The target is a response regulator transcription factor from Bacteroidota, or possibly one domain of it.

Target sequence: MKELYDGGSPMSANIARKLVNLVRDTGKETAFMDVLSNREKEILQLLAKGLLYKEIANQLQITTGTVRVHIHKIYEKLHVQNRTEAINKAFGK

Starting antibody Fv, numbered sequentially along each chain: VH: QVQLVQSGSELKKPGASVRISCKASGYTFTDHIINWVRQAPGQGLEWMGWIYPGNGETTYAQAFTGRFVFSLDTSVNTAYLQINSLEAGDTAVYYCARFDDDIEEAFAYWGQGTLVTVSS VL: QSALTQPPSASGSPGQSVTISCTGTSSDVLRNDYVSWYQQHPGSAPKLIIYEDSKRPSGVPDRFSGSKSGNTASLTVSGLQAEDEADYYCSSDVGGQKYVFGGGTKLTVL

Structure prediction before any mutation:
Amino acid sequence: MKELYDGGSPMSANIARKLVNLVRDTGKETAFMDVLSNREKEILQLLAKGLLYKEIANQLQITTGTVRVHIHKIYEKLHVQNRTEAINKAFGK
Amino acid sequence: QVQLVQSGSELKKPGASVRISCKASGYTFTDHIINWVRQAPGQGLEWMGWIYPGNGETTYAQAFTGRFVFSLDTSVNTAYLQINSLEAGDTAVYYCARFDDDIEEAFAYWGQGTLVTVSS
Amino acid sequence: QSALTQPPSASGSPGQSVTISCTGTSSDVLRNDYVSWYQQHPGSAPKLIIYEDSKRPSGVPDRFSGSKSGNTASLTVSGLQAEDEADYYCSSDVGGQKYVFGGGTKLTVL
Repeated sequence: MKELYDGGSPMSANIARKLVNLVRDTGKETAFMDVLSNREKEILQLLAKGLLYKEIANQLQITTGTVRVHIHKIYEKLHVQNRTEAINKAFGK
Repeated sequence: QVQLVQSGSELKKPGASVRISCKASGYTFTDHIINWVRQAPGQGLEWMGWIYPGNGETTYAQAFTGRFVFSLDTSVNTAYLQINSLEAGDTAVYYCARFDDDIEEAFAYWGQGTLVTVSS
Repeated sequence: QSALTQPPSASGSPGQSVTISCTGTSSDVLRNDYVSWYQQHPGSAPKLIIYEDSKRPSGVPDRFSGSKSGNTASLTVSGLQAEDEADYYCSSDVGGQKYVFGGGTKLTVL
């Protein structure tokens, strides 16, 4: 029996979990995306793909602080309280 | 290496104002949000909100949308919490706290706390 | 009242295990967000001990473990030691970089 508990676990375990969520949650973009700025759309699309905040920051050449501020604004504009709601609202059917 | 060093304790009267500082070192100050957390004597932790040094944007928890003001001096890598029109109920320890780049939803770094006592 | 509920106290003898719960007051709070746990000794700042439900920062002993099932998170402290006597808080994001703490649990080592 293999124990999966792993404090300070390698990034690969986090990536695998986020990839499962990405596959489950990514659908066609909804009209709710229209209330977001271009940068906010980019960040939400990368969140839906399961990227970590630092990976988003690196890909967009911004800071993790800026990523967090955009996530705050995305949730306000979409009237959602968590990542699951945001992804479902932006990419649901 | 990341450090958040706060100003010393304050003793104030009701109606006065106080400004608490949180000086950051060991990282690029403008890259990371600074959170503020209150703890009244014998009570639990209460998130107050944050300020982002990269652009000055703020968010306050509902209970703190009045007399509490976050500000910055980026030339000295310092965040400030100002409390106006002090009341006895503002007696508390105030902490600044920061996220880590590799930890998405938790406060990895904390200042040592600043006790503010409001007494007649 | 906080959106996260903890028992006000817990206790155990040296070498035993203690589990502290953290439950969302709404059925969805912890179901949809990560929980983090903090240890605070008297006169000291809180210290992060568990993040993302069950991960430990570097330097936190593996006798601290976290888990979450549905809307309830648990912190287990095994092999209790005297220095584990402290206050413990859970926390979660409740609205896009907006946070809440549980009311805290005082752990006493008997």

All structures and outcomes here come from computation, and none has been measured.

## Step 1: Heavy D31S and Y52A, light Y34D

When heavy D31S, heavy Y52A and light Y34D are introduced, the predicted complex is far weaker, with no reliable pose. In the starting design, which remains the reference, heavy Asp31 rests on target Thr63 and light Tyr34 hydrogen-bonds to target Arg17. Heavy Tyr52 packs against target Gly65, Thr66 and Val69 and hydrogen-bonds to Thr63 and Thr66. Alanine lacks both ring and hydroxyl, but the loss cannot be assigned to one mutation.

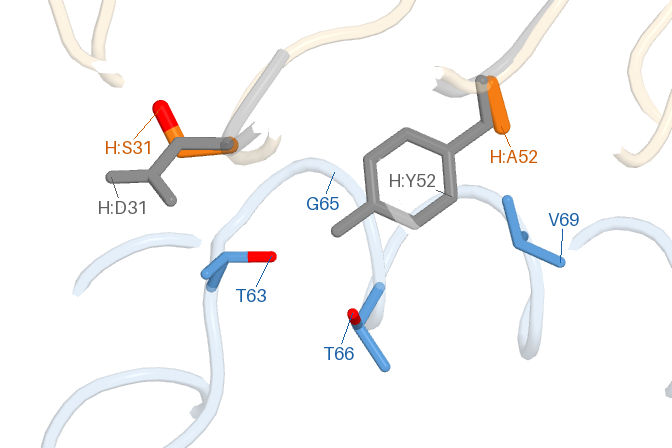
Heavy Y52A and D31S overlaid on the earlier pose near target Thr63, Gly65, Thr66 and Val69, with old side chains gray, new ones orange and target residues blue. Dashes in these pictures mark polar contacts in a single prediction; only those that persist from model to model count as bonds in the text.

## Step 2: Heavy Y52W and D100E, light Y34N

Heavy Y52W, heavy D100E and light Y34N together are likely very detrimental to binding, and no dependable pose emerges. Tryptophan keeps an aromatic ring at heavy 52 but adds bulk and lacks the hydroxyl. Heavy Asp100 only grazes target Arg68, and light 34 again loses its ring. Any of these changes could be responsible.

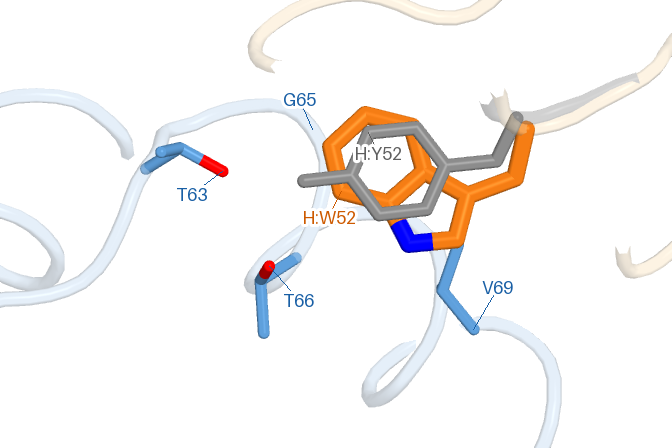
Heavy Y52W overlaid on the earlier pose near target Thr63, Gly65, Thr66 and Val69.

## Step 3: Light K55T

Light K55T is predicted to reduce affinity. Lys55, in CDR-L2, only brushes target Asn14, and threonine makes no lasting contact. Yet the binder shifts: light Gln97 gains packing, while heavy Asp101 and Glu104 lose hydrogen bonds to target Thr64 and Arg68, respectively. The local contacts do not explain this movement.

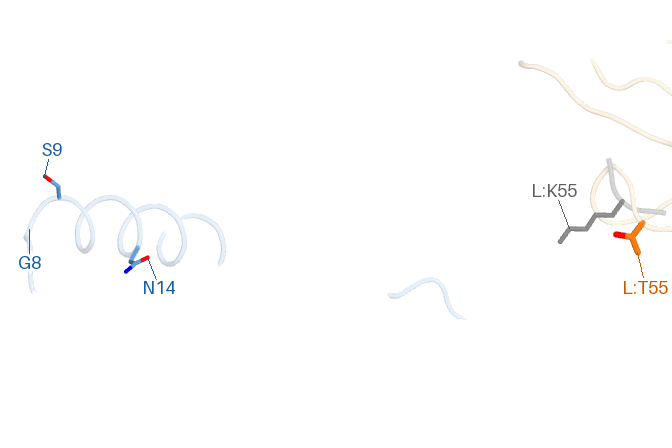
Light K55T near target Gly8, Ser9 and Asn14.

## Step 4: Heavy D31S

With heavy D31S alone, predicted binding deteriorates sharply and the pose becomes uncertain. Asp31, in CDR-H1, packs against target Thr63 and makes a backbone-to-backbone hydrogen bond with Gly65. Serine has the same backbone, so the lost charge or size probably matters. This mutation could account for step 1 by itself, leaving its companions there unjudged.

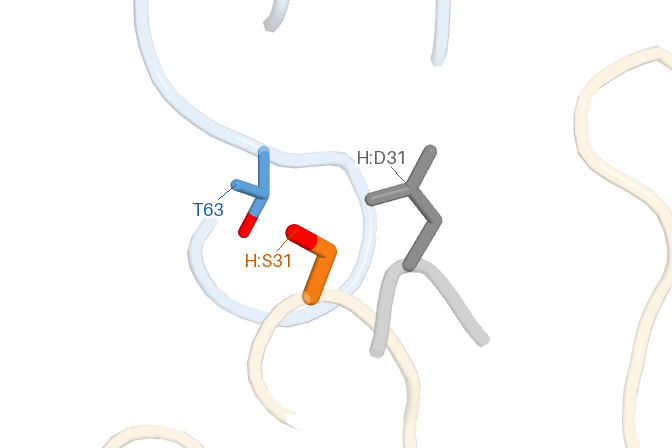
Heavy D31S beside target Thr63.

## Step 5: Heavy E104W

Heavy E104W presumably makes the binder far inferior to the reference, and the model cannot place it with confidence. Glu104, in CDR-H3, packs against target Leu52 and Tyr53, hydrogen-bonds to the Tyr53 backbone and forms a salt bridge with Arg83. Its own backbone bonds to target Arg68. A bulky, neutral indole probably fits poorly in a site suited to a carboxylate.

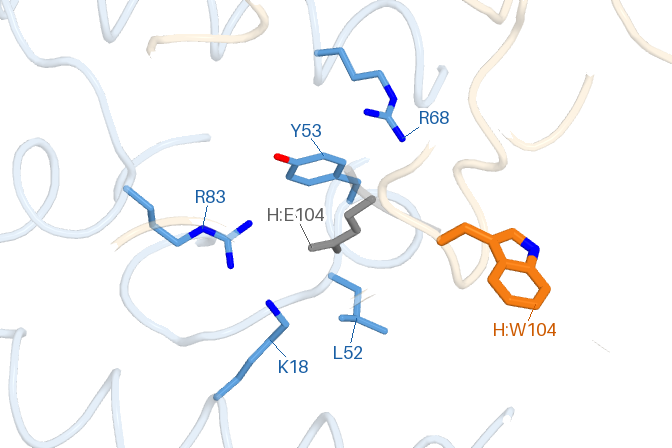
Heavy E104W overlaid on the earlier pose among target Leu52, Tyr53, Arg68 and Arg83.

## Step 6: Light Q97D

When light Q97D is introduced, the modelled complex is much weaker and has no convincing pose. Gln97, in CDR-L3, hydrogen-bonds to target Tyr53 and Arg68 and lies against the arginine. An acid might seem a good partner for Arg68, but aspartate is shorter and its side chain cannot donate hydrogen bonds. Reach and bonding geometry may matter more than charge.

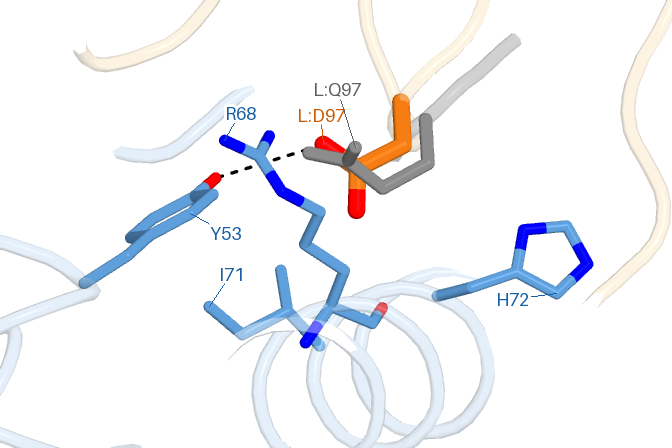
Light Q97D near target Tyr53, Arg68, Ile71 and His72.

## Step 7: Heavy I33L

Heavy I33L is likely beneficial for binding, and it enters the reference. Both side chains pack against target Arg68, so the contacts show no clear cause. Leucine branches farther from the backbone and may fit the arginine's aliphatic stem more comfortably.

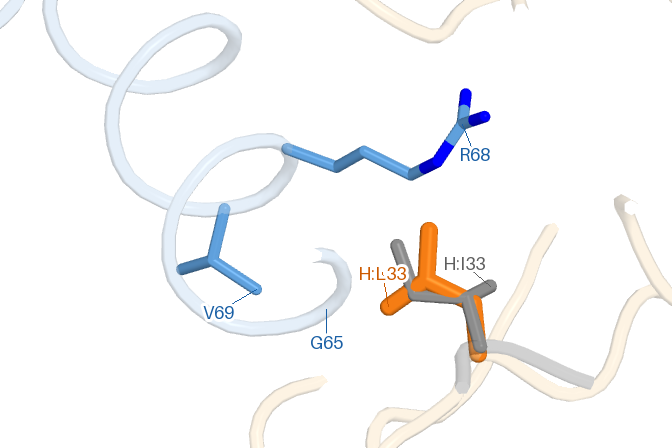
Heavy I33L near target Gly65, Arg68 and Val69.

## Step 8: Heavy H32Y

Heavy H32Y is predicted to preserve affinity. Histidine and tyrosine both barely reach target Thr64, so the larger ring apparently finds little to use. The reference keeps His32.

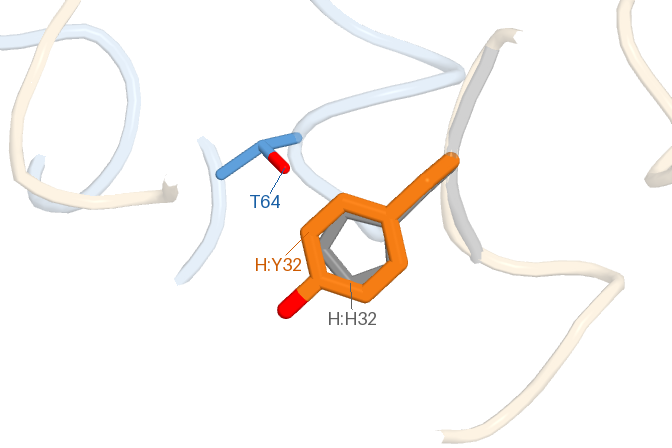
Heavy H32Y beside target Thr64.

## Step 9: Light Q97I

With light Q97I, computed binding falls steeply. Glutamine's hydrogen bonds to target Tyr53 and Arg68 disappear, as does its packing on Arg68 and His72. The binder moves, isoleucine settles against target Tyr75, and light Asn32 and Lys98 lose their packing. Together with step 6, this suggests that the site needs a long, neutral, polar side chain.

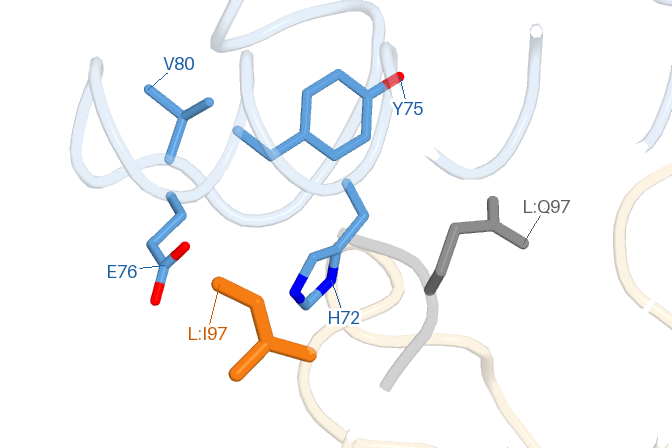
Light Q97I near target His72, Tyr75, Glu76 and Val80, with the old binder overlaid on the new pose.

## Step 10: Heavy T59Y

Heavy T59Y presumably makes a better binder, and it is carried forward. Thr59, in CDR-H2, both hydrogen-bonds to target His72 and packs against it. Tyrosine keeps only the packing, perhaps offering the imidazole a broader surface. Light Lys98 also trades its His72 contact for a salt bridge with target Glu76, which may help offset the loss of light Gln97's bond to target Tyr53.

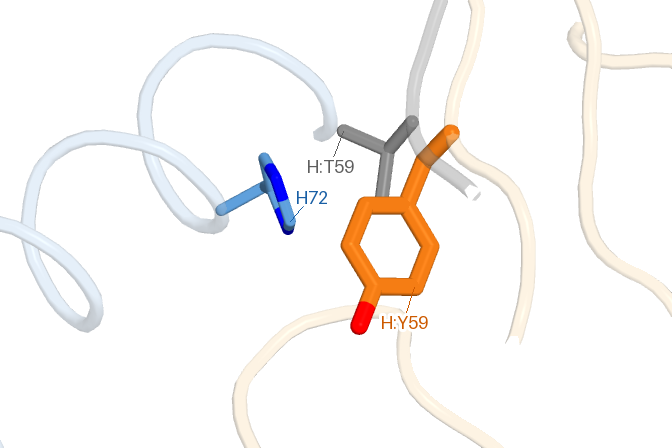
Heavy T59Y beside target His72.

## Step 11: Light G95L

When light G95L is introduced, the predicted complex is far weaker. Gly95 lies at the edge of contact with target Tyr75 and Gln81. Leucine packs against Tyr75, but the binder shifts, separating light Gln97 from target Arg68 and light Asn32 from target Asn82. Glycine's small size or backbone freedom probably lets CDR-L3 sit where it does.

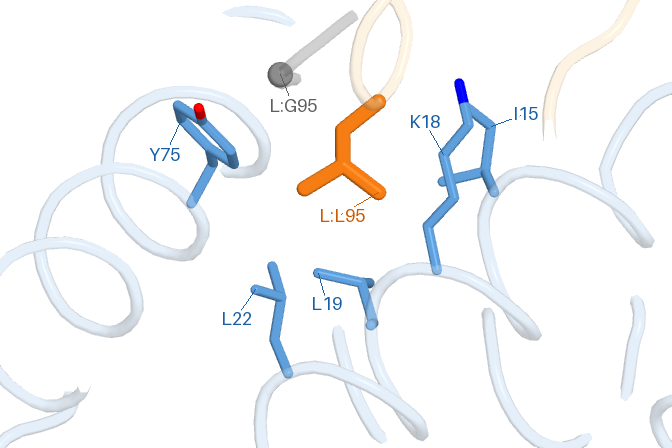
Light G95L near target Ile15, Lys18, Leu19, Leu22 and Tyr75, with the old binder overlaid on the new pose.

## Step 12: Heavy D31E, Y59I and I103Y

Heavy D31E, Y59I and I103Y together are likely neutral for binding, and none is kept. Glu31 retains aspartate's contacts with target Thr63 and Gly65, consistent with a preference for an acid. Ile59 still packs against target His72, while Tyr103 loses isoleucine's faint contact with target Arg68. Heavy Glu105 and light Gln97 gain contacts with target Tyr53, but the salt bridges to target Arg83 and Glu76 vanish. Gains and losses may cancel.

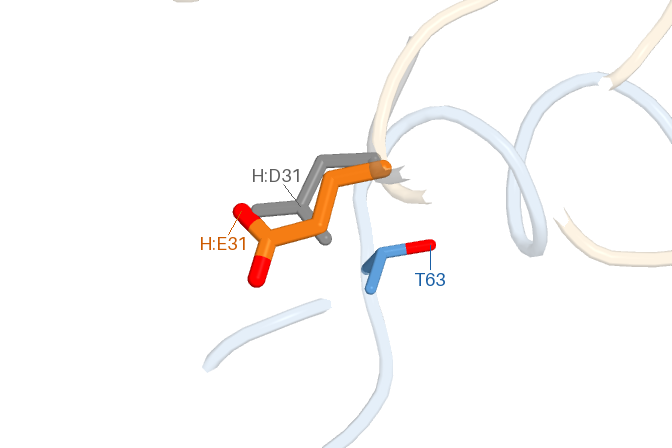
Heavy D31E beside target Thr63.

## Step 13: Light V94L

Light V94L is predicted to lower affinity. Val94 only skims target Gln81. Leu94 makes a backbone hydrogen bond to target Lys18, but light Asn32 loses its packing on target Asn82. The longer side chain may disturb the neighboring loops more than the new bond repays.

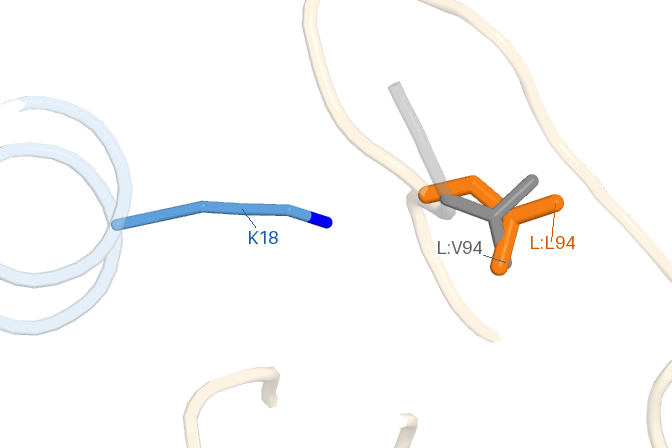
Light V94L beside target Lys18, with the old binder overlaid on the new pose.

## Step 14: Light N32R

With light N32R, predicted binding holds steady, and the reference keeps asparagine. Both residues, in CDR-L1, pack against target Asn82. The added length and charge bring no new interaction, which suggests a tolerant position.

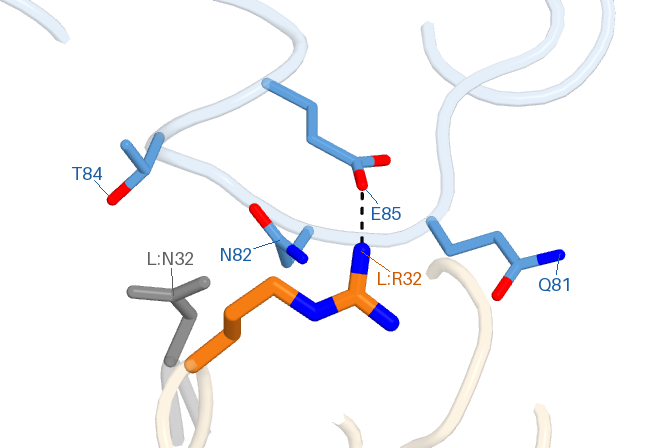
Light N32R near target Gln81, Asn82, Thr84 and Glu85.

## Step 15: Heavy H32Y and F99H, light D33S

Heavy H32Y, heavy F99H and light D33S presumably make the binder superior, and all three join the reference. Heavy His99 keeps phenylalanine's packing on target Arg68 and adds a hydrogen bond, which an unprotonated ring nitrogen can accept. Heavy Tyr32 and light Ser33 remain peripheral. Light Lys98 gains packing on target His72 and Glu76, while light Asn32 leaves target Asn82. The new bond is a plausible contributor, especially as H32Y was neutral earlier, but F99H is not tested alone.

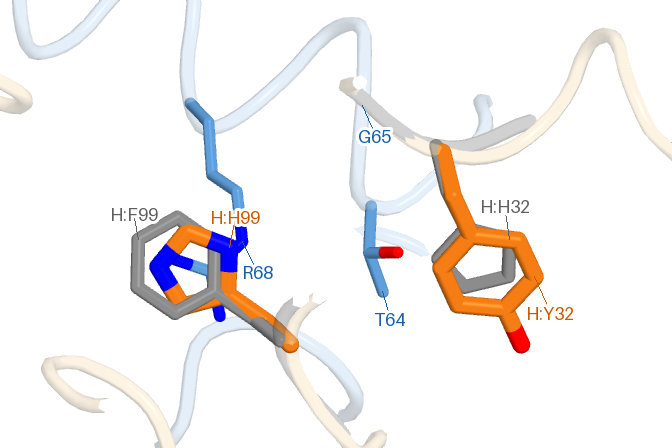
Heavy F99H and H32Y near target Thr64, Gly65 and Arg68, with the old binder overlaid on the new pose.

## Step 16: Heavy E57D

When heavy E57D is introduced, the modelled complex is about as tight as before. Either acid forms a salt bridge with target Lys73, whose flexible side chain probably absorbs the difference in length. New contacts from heavy Leu33 to target Gly65 and from the heavy Ile103 backbone to target Arg68 bring no clear gain. Glu57 stays.

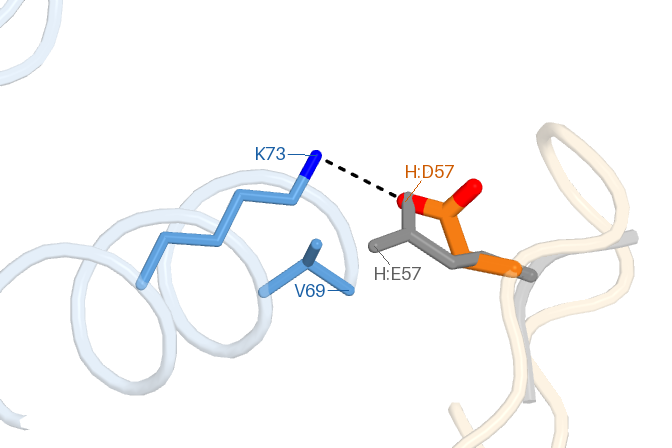
Heavy E57D near target Val69 and Lys73.

## Step 17: Heavy L33F, light Y34W and K98D

Heavy L33F, light Y34W and light K98D together are likely very harmful to binding, leaving no trustworthy pose. Phenylalanine may crowd target Arg68 where leucine fits, and aspartate at light 98 replaces the salt bridge to target Glu76 with possible repulsion. Light Tyr34 has no stable target contact in this reference. The individual effects cannot be separated.

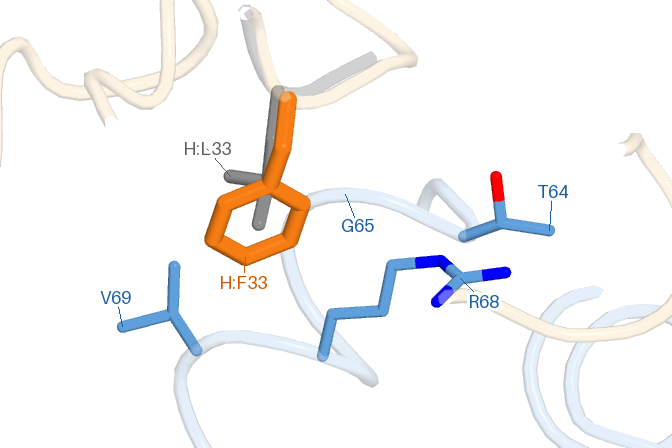
Heavy L33F overlaid on the earlier pose near target Thr64, Gly65, Arg68 and Val69.

## What the target favors

The best design is that of step 15, carrying heavy H32Y, I33L, T59Y and F99H and light D33S. It is predicted to bind far better than the start, with a confidently modelled interface.

Final sequence: VH: QVQLVQSGSELKKPGASVRISCKASGYTFTDYLINWVRQAPGQGLEWMGWIYPGNGETYYAQAFTGRFVFSLDTSVNTAYLQINSLEAGDTAVYYCARHDDDIEEAFAYWGQGTLVTVSS VL: QSALTQPPSASGSPGQSVTISCTGTSSDVLRNSYVSWYQQHPGSAPKLIIYEDSKRPSGVPDRFSGSKSGNTASLTVSGLQAEDEADYYCSSDVGGQKYVFGGGTKLTVL

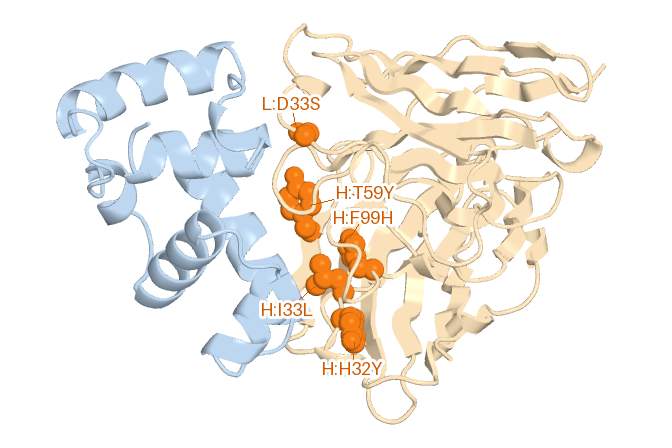
The whole final complex, with the target pale blue, the binder pale orange and side chains that differ from the start as orange spheres.

The predictions favor a binder built around target Arg68 and His72. Arg68 is met by leucine at heavy 33, glutamine at light 97 and histidine at heavy 99, combining packing with neutral hydrogen-bonding groups. His72 lies against heavy Trp50 and light Gln97 and Lys98, and favors tyrosine over threonine at heavy 59. Beside these, target Thr63, Gly65 and Thr66 are held by heavy Tyr52 and an acidic residue at heavy 31.

Complementary charges surround this center: heavy Glu104 for target Arg83, heavy Asp102 for target Lys54, either acid at heavy 57 for target Lys73, and light Lys98 for target Glu76.

The predictions disfavor serine at heavy 31, tryptophan at heavy 104, a short acid or a hydrophobe at light 97, added bulk at light 94 or 95, and threonine at light 55. New contacts appear to be worth little when they displace the ones that already hold the binder in place.